An antibody Fv against a Solimonas monooxygenase family protein

The starting design is an antibody Fv with no reliable predicted pose on its target, an antibiotic biosynthesis monooxygenase family protein from Solimonas. All structures and outcomes here are computed rather than measured.

Target, possibly a single domain: METPSPELESPELETPAPFIVVNTFTLKRGQLDAFIAAQRDGLLAMRGRIDGLLGSRLHRALERDQALLVSVFASRAAFERFRDGELFAAHRARLAPFIERTEPVFYAPAYAAGSV

Starting design: VH: EVKLHQSGAELVNPGASVKISCKAPGYMTFFNPTEWVKQRPGHGLEWIGEIDPVEGVTNYNEKFKDKATFTADTSSNTAYMQLSSLTSDDSAVYYCAKNFGSYWGQGTTVTVSS VL: DIELTQSPSSMYASLGERVTITCKASQDIDKKLNWFQQKPGKSPKTLIYHADDLKDGVPSRFSGSGSGQDYSLIISSLEFEDMGIYYCLQYEKLPFTFGGGTKLELK

Here is the predicted structure of the unmutated complex.
Amino acid sequence: METPSPELESPELETPAPFIVVNTFTLKRGQLDAFIAAQRDGLLAMRGRIDGLLGSRLHRALERDQALLVSVFASRAAFERFRDGELFAAHRARLAPFIERTEPVFYAPAYAAGSV
Amino acid sequence: EVKLHQSGAELVNPGASVKISCKAPGYMTFFNPTEWVKQRPGHGLEWIGEIDPVEGVTNYNEKFKDKATFTADTSSNTAYMQLSSLTSDDSAVYYCAKNFGSYWGQGTTVTVSS
Amino acid sequence: DIELTQSPSSMYASLGERVTITCKASQDIDKKLNWFQQKPGKSPKTLIYHADDLKDGVPSRFSGSGSGQDYSLIISSLEFEDMGIYYCLQYEKLPFTFGGGTKLELK
């Protein structure tokens, strides 16, 4: 069994640690696919306007109307500027019809292995 | 500053193909398409096209539609551009970029020998 | 295709001068325009996104303005490190297109 490389990324090394936002969406019954499409379309429409958003990955729950969004920002400040801005407000309004509940949680990296 | 890592310089014969890689940090790949850009010596920048690594959707500048082919490997966070039927006009530095150029690779120099 | 015309194609300026570089689009691009700086042998570096938003970490002497078809990059007080070639890029309509570049040299 291969062990992780000693070059695994550490949150305290050469750059400030990224700020990770994990949001669990509970969708209205039958609305998961519509939510996924709307979420993707909204992010594409905001291309070039979200400074500090490094990446985003949306996961579909296999057995319920839920989605898990992992977003990585260069800093907490970058996330807060986006969260508090008009682009996010408009995006949130477009998603609201599909959503029953959202639960955001904030993380710092602990380790990374492989390409995830 | 976040950087994309590209494969190394290529020296190739006319008529050959090359495949250039562009690796992003693991947390970056699924948000933005990978843009590909050409810069010939003494010339400006040309947009070749883009690929969304999640959906595999590609958009090519018509000028490069028969020259470039984009692929991606989401398991390694790597996008690829293959250039085919190389001629001296294809000698250039090729860049990958994300988010309309907010993040750039270091460039890959392709030299087509005469 | 949307054509971007940069002016001037090259210029000389002195340290401390105010420098203005323009980018004119062949049609309305709704502020979907970024500005880049490229130094010899290096990748381009983003200065301004969305016409007038300064990218984090870029000195405040850089600014952008414009709307519709007419856009400008402004360096309020030129510094030695600002020498290089400047490009605009529109991303309103595929295929995305770059301006021809503006070479900025020290007088």

HC and LC mark the binder's heavy and light chains, each numbered sequentially. Every design is built on, and compared with, the best so far, called the incumbent.

The first swap is D to L at LC position 56, in CDR-L2, where the unplaced binder offers no contacts to assign. When it is modeled, the complex is stabilized, and this becomes the incumbent. LC L56 packs against target D51, A78 and R81 and makes a backbone hydrogen bond to D51. Leucine plausibly suits the small helical alanine while removing a negative charge beside target D51.

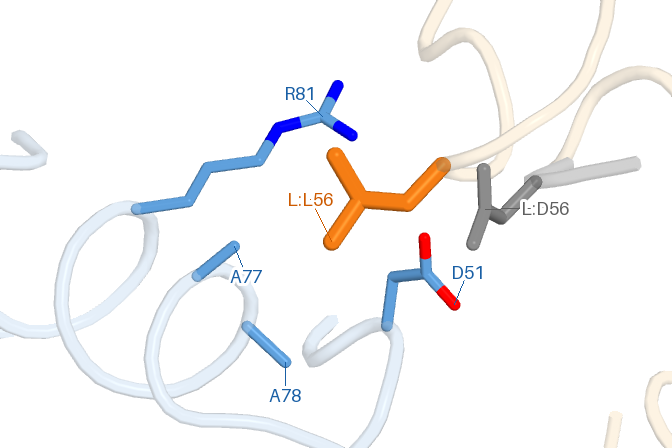
D to L at LC position 56 near target D51, A77, A78 and R81, with the old side chain gray, the new one orange and the target blue. Throughout, dashed lines are the polar contacts of just the one model drawn; the text follows the consensus of the predictions, so the two can differ.

In CDR-H1, HC M28 rests on target L54. Swapping M to W at position 28 yields a predicted binder equivalent to the incumbent, which stays. Tryptophan keeps the packing and hydrogen-bonds to that leucine's backbone, and HC E55 pairs with target R40. However, HC Y27 leaves target L54, so gains and losses may cancel.

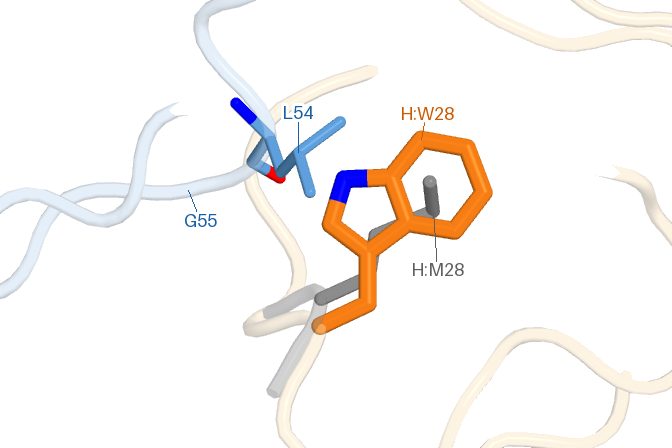
M to W at HC position 28, beside target L54 and G55.

The next design combines F to V at HC position 31, N to I at HC 32, P to D at HC 33 and L to P at LC 54. HC F31 packs on target L43, all three HC residues reach target R47, and the LC L54 backbone bonds to target R81. This binder falls far below the incumbent in predicted binding and has no dependable pose. Shrinking the aromatic or moving prolines could disturb the loops, but no swap can be singled out.

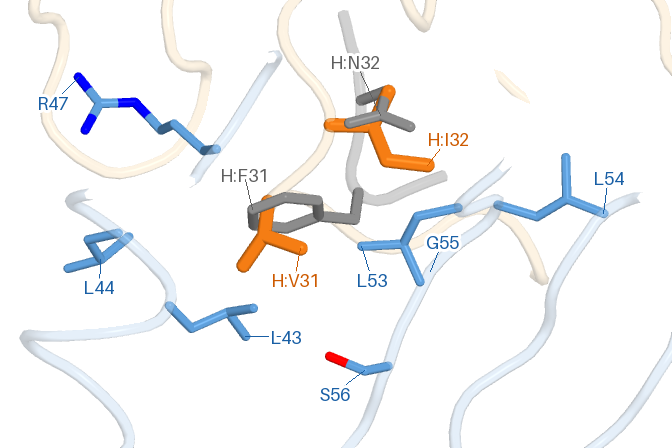
F to V at HC position 31 and N to I at HC 32, with target L43, R47 and L54.

Another set is N to R at HC position 32, F to T at HC 100, Y to T at HC 103 and L to E at LC 56. HC N32 grazes target R47, HC F100 covers target R47 and G48, HC Y103 engages target G52 and L54, and LC L56 lies on target D51, A78 and R81. If you make these swaps, predicted binding drops sharply and the pose dissolves. Lost aromatic surface and an acid back beside target D51 are both plausible causes.

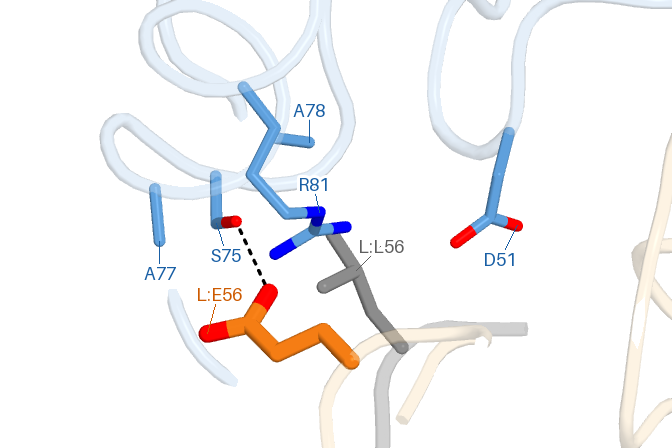
L to E at LC position 56, near target D51, A78 and R81.

Next comes F to I at HC position 100, the CDR-H3 residue covering target R47 and G48. Modeling suggests the binder gains affinity, and the swap is carried forward. Isoleucine still packs on target R47, while HC E50 gains a salt bridge to that arginine, LC Y91 meets target G48 and HC N32 bonds to the target L54 backbone. LC L56 stops packing on target D51. The smaller hydrophobe may let its neighbors close in.

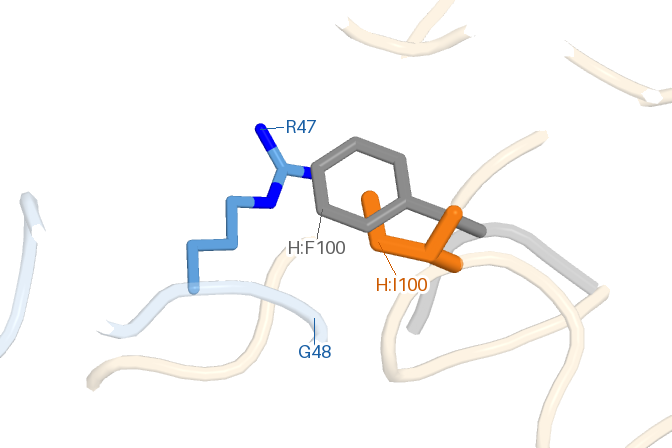
F to I at HC position 100, with target R47 and G48.

HC V54, in CDR-H2, has no lasting contact with the target. When V to R at position 54 is modeled, the complex is essentially unaffected, and the incumbent stands. Arginine finds no partner either, which probably explains the indifference, although HC T29 loses a hydrogen bond to the target S56 backbone.

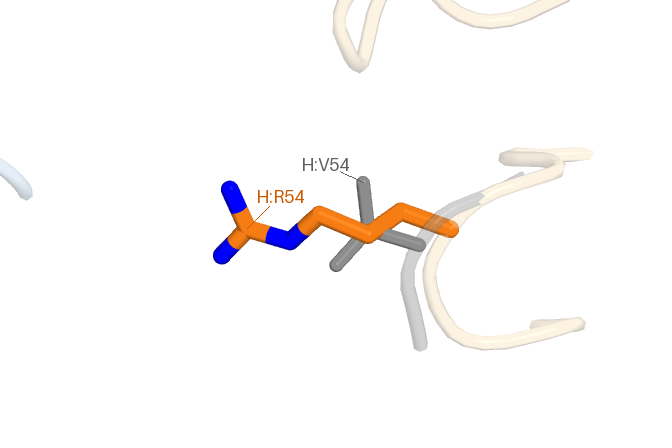
V to R at HC position 54, with no target residue close enough to draw.

That swap returns alongside P to L at HC position 53, also out of contact, and F to W at LC 96, which lies against target R47. Together they yield a predicted binder on a par with the incumbent and are not kept. HC L53 touches nothing, HC R54 nears the like-charged target R57, and LC W96 only brushes target R47. HC F31 gains packing on target L53, but the HC E50 salt bridge and the HC T29 and N32 hydrogen bonds go. The contacts do not explain why this costs so little.

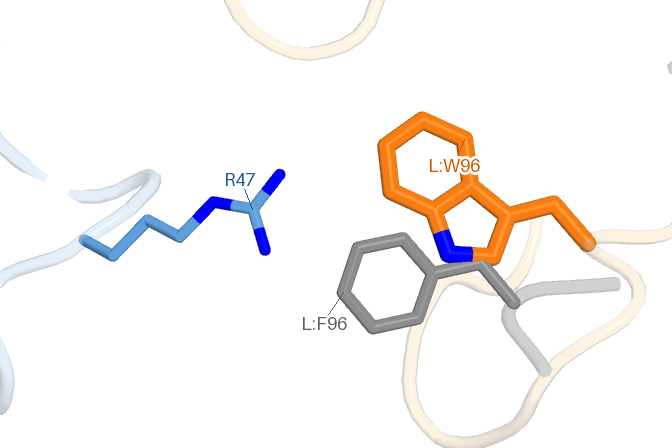
F to W at LC position 96, beside target R47.

LC D53 makes glancing contact with target R81. The binder carrying D to N at position 53 matches the incumbent in predicted binding and does not replace it. Asparagine skims the arginine just as lightly, so the charge apparently contributes little. The HC T29 bond is again absent.

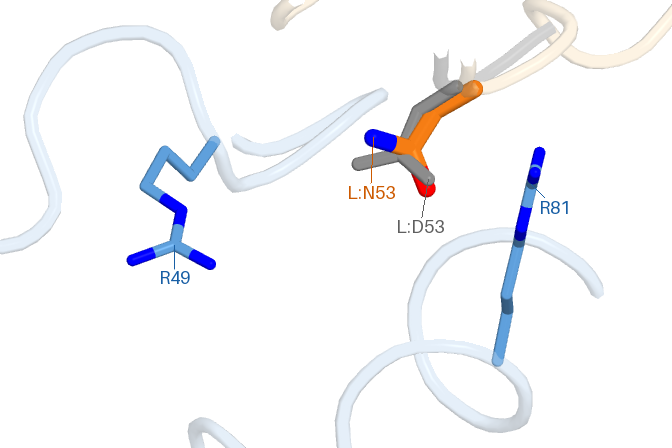
D to N at LC position 53, near target R49 and R81.

Back at HC M28, on target L54, the swap is M to F at position 28. If you make it, expected binding stays put, as does the incumbent. Phenylalanine reaches target P18 as well as L54, while the HC T29 bond lapses. This spot seems to accept several large hydrophobes without preferring one.

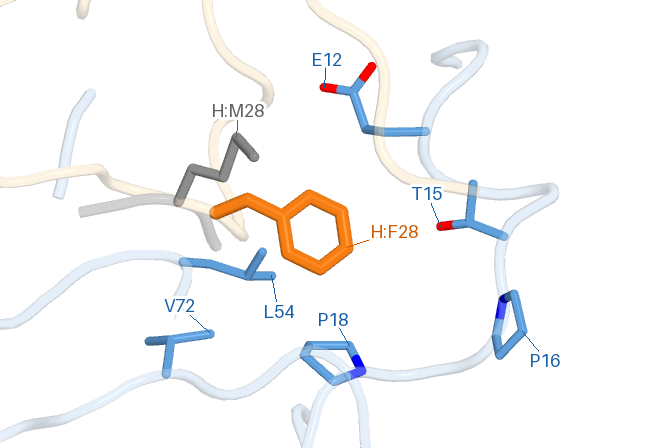
M to F at HC position 28, with target P18, L54 and V72.

E to A at HC position 50 replaces the acid that pairs with target R47. Modeling suggests the binder loses affinity, so the glutamate is kept. Alanine makes no stable contact. HC D52 takes over the salt bridge and HC F31 engages the arginine, but HC I100 and LC F96 come off it, and LC Y91 leaves target G48. The glutamate probably holds the arginine where those side chains can pack around it.

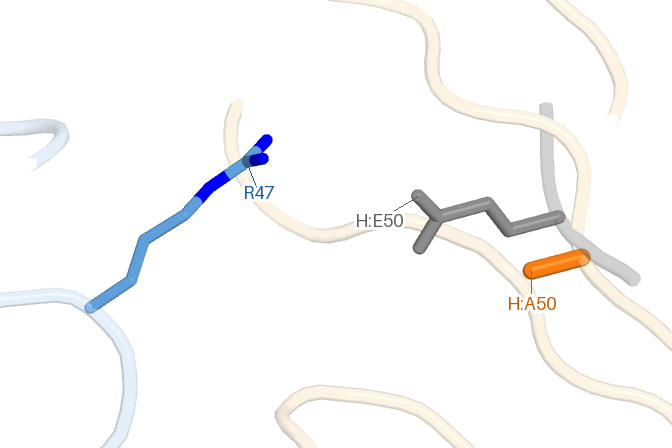
E to A at HC position 50, beside target R47.

The following design has F to W at HC position 31, I to R at HC 100, K to L at LC 55 and L to D at LC 56. HC F31 sits on target L43 and L44, HC I100 on target R47 and LC L56 on target A78 and R81, while LC K55 pairs with target D51. The combination yields a far looser predicted binder with no settled pose. It puts like charges by target R47 and D51 and removes a salt bridge, though the blame cannot be apportioned.

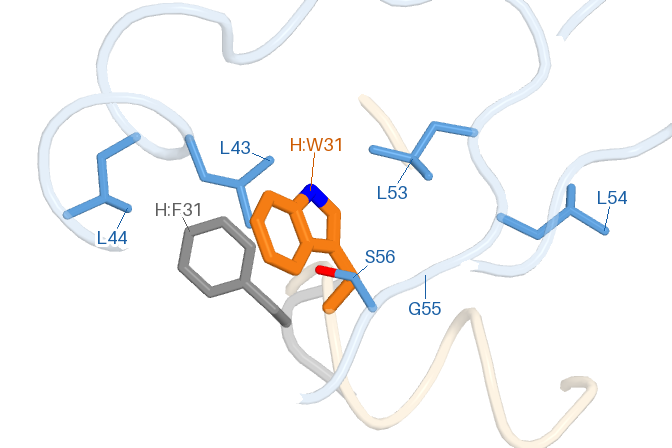
F to W at HC position 31, laid onto the incumbent's pose near target L43, L44 and L54.

LC L54 hydrogen-bonds through its backbone to target R81. When L to I at position 54 is modeled, the complex is about as stable, and the incumbent remains. The bond survives, as suits a main-chain contact, although HC N32 loses its own to target L54.

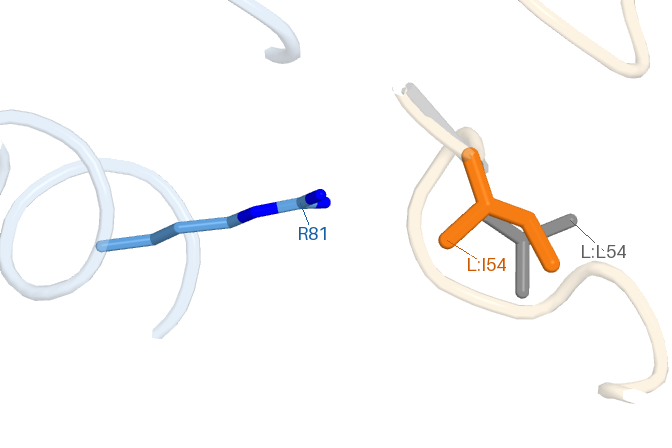
L to I at LC position 54, beside target R81.

In CDR-H3, HC N99 lightly touches target G48, I50 and L53. N to I at position 99 yields a much weaker predicted binder that cannot be placed reliably. A branched, nonpolar side chain may fit poorly against this loop's polar backbone.

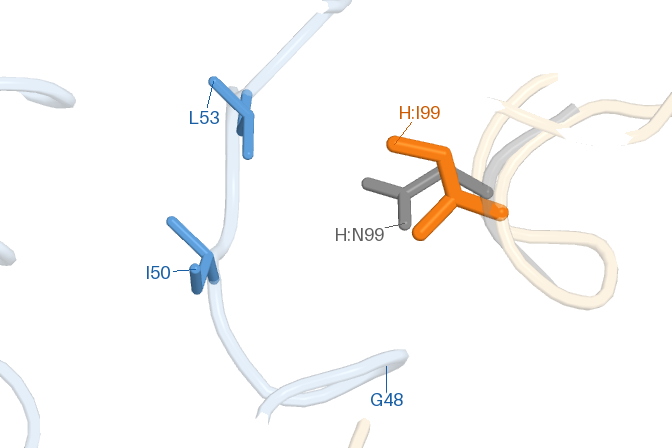
N to I at HC position 99, laid onto the incumbent's pose with target G48, I50 and L53.

The same asparagine, at the same target loop, is then swapped N to R at position 99. This binder also badly underperforms the incumbent in prediction, with no trustworthy pose. Since neither a hydrophobe nor a long cation serves, the site probably needs something compact and polar, however light its contacts look.

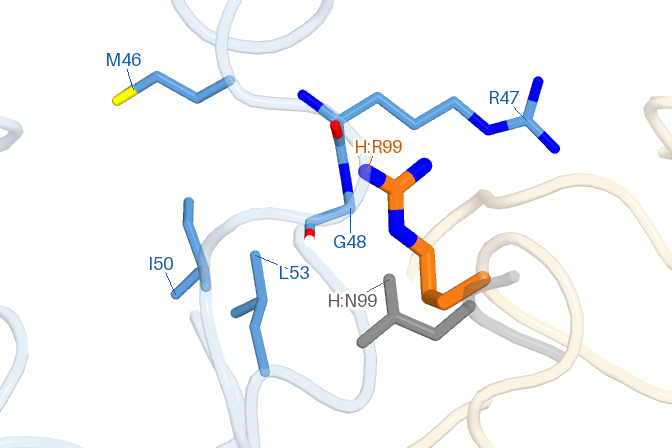
N to R at HC position 99, laid onto the incumbent's pose with target R47, G48, I50 and L53.

G to L at HC position 101 is next, with D to N at LC 53 and F to W at LC 96. The glycine has no regular contact, LC D53 skims target R81, and LC F96 packs on target R47. If you make these swaps, predicted binding goes up, and all three enter the incumbent. LC W96 keeps that packing, HC L101 and LC N53 make no lasting contact, and the HC T29 bond goes. Leucine might shape CDR-H3, but it is never tried alone, and the contacts do not account for the gain.

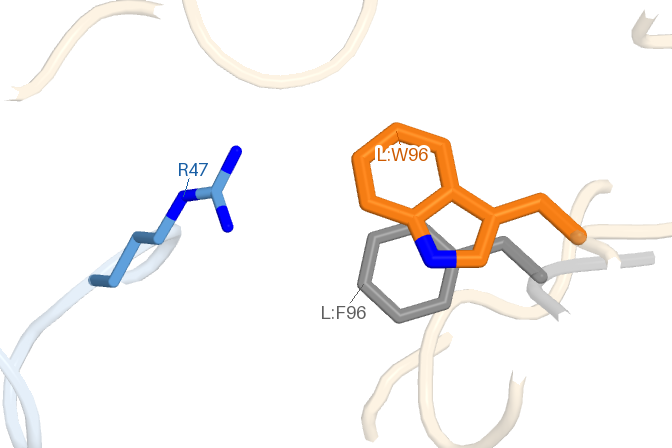
F to W at LC position 96, with target R47.

P to L at HC position 53 now comes alone, at a residue that stays clear of the target. Modeling suggests the binder retains its affinity, and the incumbent is unchanged. Leucine is likewise out of contact, so this position probably matters little.

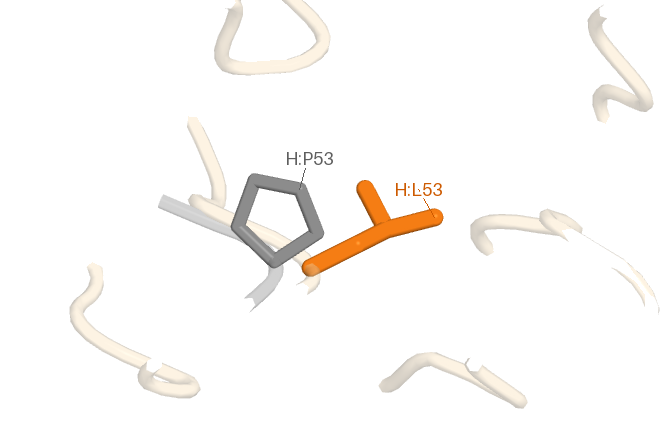
P to L at HC position 53, with no target residue within drawing range.

An all-HC design brings G to D at position 26, T to F at 29, N to D at 32 and V to R at 54. HC G26 brushes target G114 and S115, HC T29 brushes target S115, HC N32 bonds to the target L54 backbone, and HC V54 is free. When these are modeled, the complex is stabilized, and all four are adopted. HC D26 grazes target A112 and G114, and the others make no steady contact. HC F31 shifts from target L43 onto the strand at L54, G55 and S56, while HC M28 leaves target L54 and HC F30 leaves target R57. A reseated CDR-H1 may be responsible, with no one swap earning the credit.

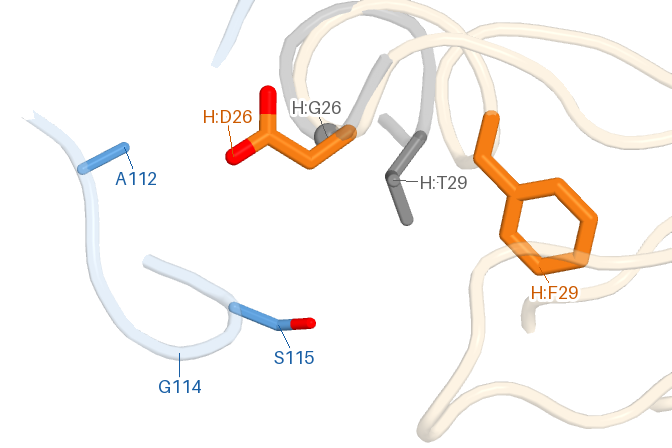
G to D at HC position 26 and T to F at HC 29, near target A112, G114 and S115.

Aromatics change in Y to F at HC position 103, Y to W at LC 49 and Y to G at LC 91. HC Y103 lies on target L54, framework residue LC Y49 lies on target R49 and D51, and LC Y91 just reaches target G48. The set yields a far looser predicted binder with an uncertain pose and is dropped. Lost hydroxyls, added bulk or a cavity left by glycine could each contribute.

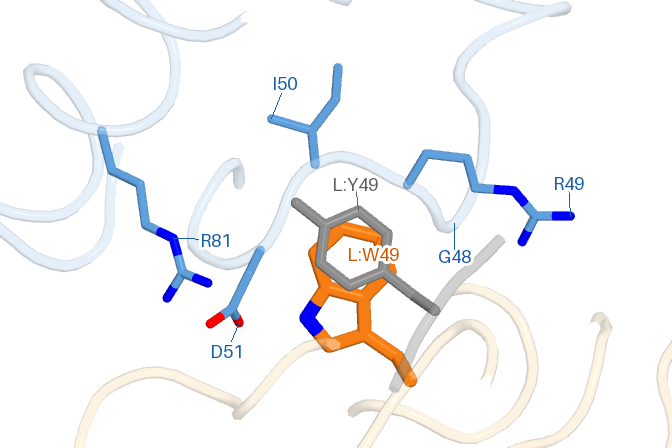
Y to W at LC position 49, with target R49, D51 and R81.

The best design overall is the incumbent formed by the four HC swaps at 26, 29, 32 and 54. It is predicted to bind far better than the start, with a well-defined interface. It also carries HC I100 and L101 and LC N53, L56 and W96.

Final design: VH: EVKLHQSGAELVNPGASVKISCKAPDYMFFFDPTEWVKQRPGHGLEWIGEIDPREGVTNYNEKFKDKATFTADTSSNTAYMQLSSLTSDDSAVYYCAKNILSYWGQGTTVTVSS VL: DIELTQSPSSMYASLGERVTITCKASQDIDKKLNWFQQKPGKSPKTLIYHADNLKLGVPSRFSGSGSGQDYSLIISSLEFEDMGIYYCLQYEKLPWTFGGGTKLELK

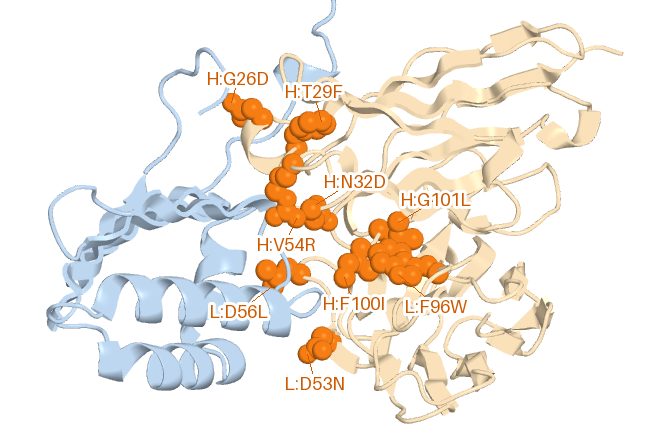
The final complex, with the target pale blue, the binder pale orange and side chains that differ from the start as orange spheres.

The predictions favor a binder that follows the target's R47 to L53 loop and covers the strand and helix beside it. Target L54 takes hydrophobic and aromatic side chains, here HC V2, Y27, F31 and Y103, with HC Y27 also reaching target P18 and V72. At target R47, isoleucine is preferred to phenylalanine at HC 100, and glutamate to alanine at HC 50, although that salt bridge is not among the final design's main contacts. HC 99 favors asparagine, which ends up hydrogen-bonded to the target L53 backbone.

On the LC side, the models keep Y49 and H50 on target R49, the positive K55 paired with target D51, and the backbone at position 54 bonded to target R81. LC 56 favors leucine against target A77, A78 and R81. HC 28, 53 and 54 and LC 53 tolerate the single swaps tried. The predictions argue against isoleucine or arginine at HC 99, alanine at HC 50 and an acid at LC 56. Less certainly, since those swaps come in groups, they discourage a positive charge at HC 100 and stripping the aromatics around target L54 and G48.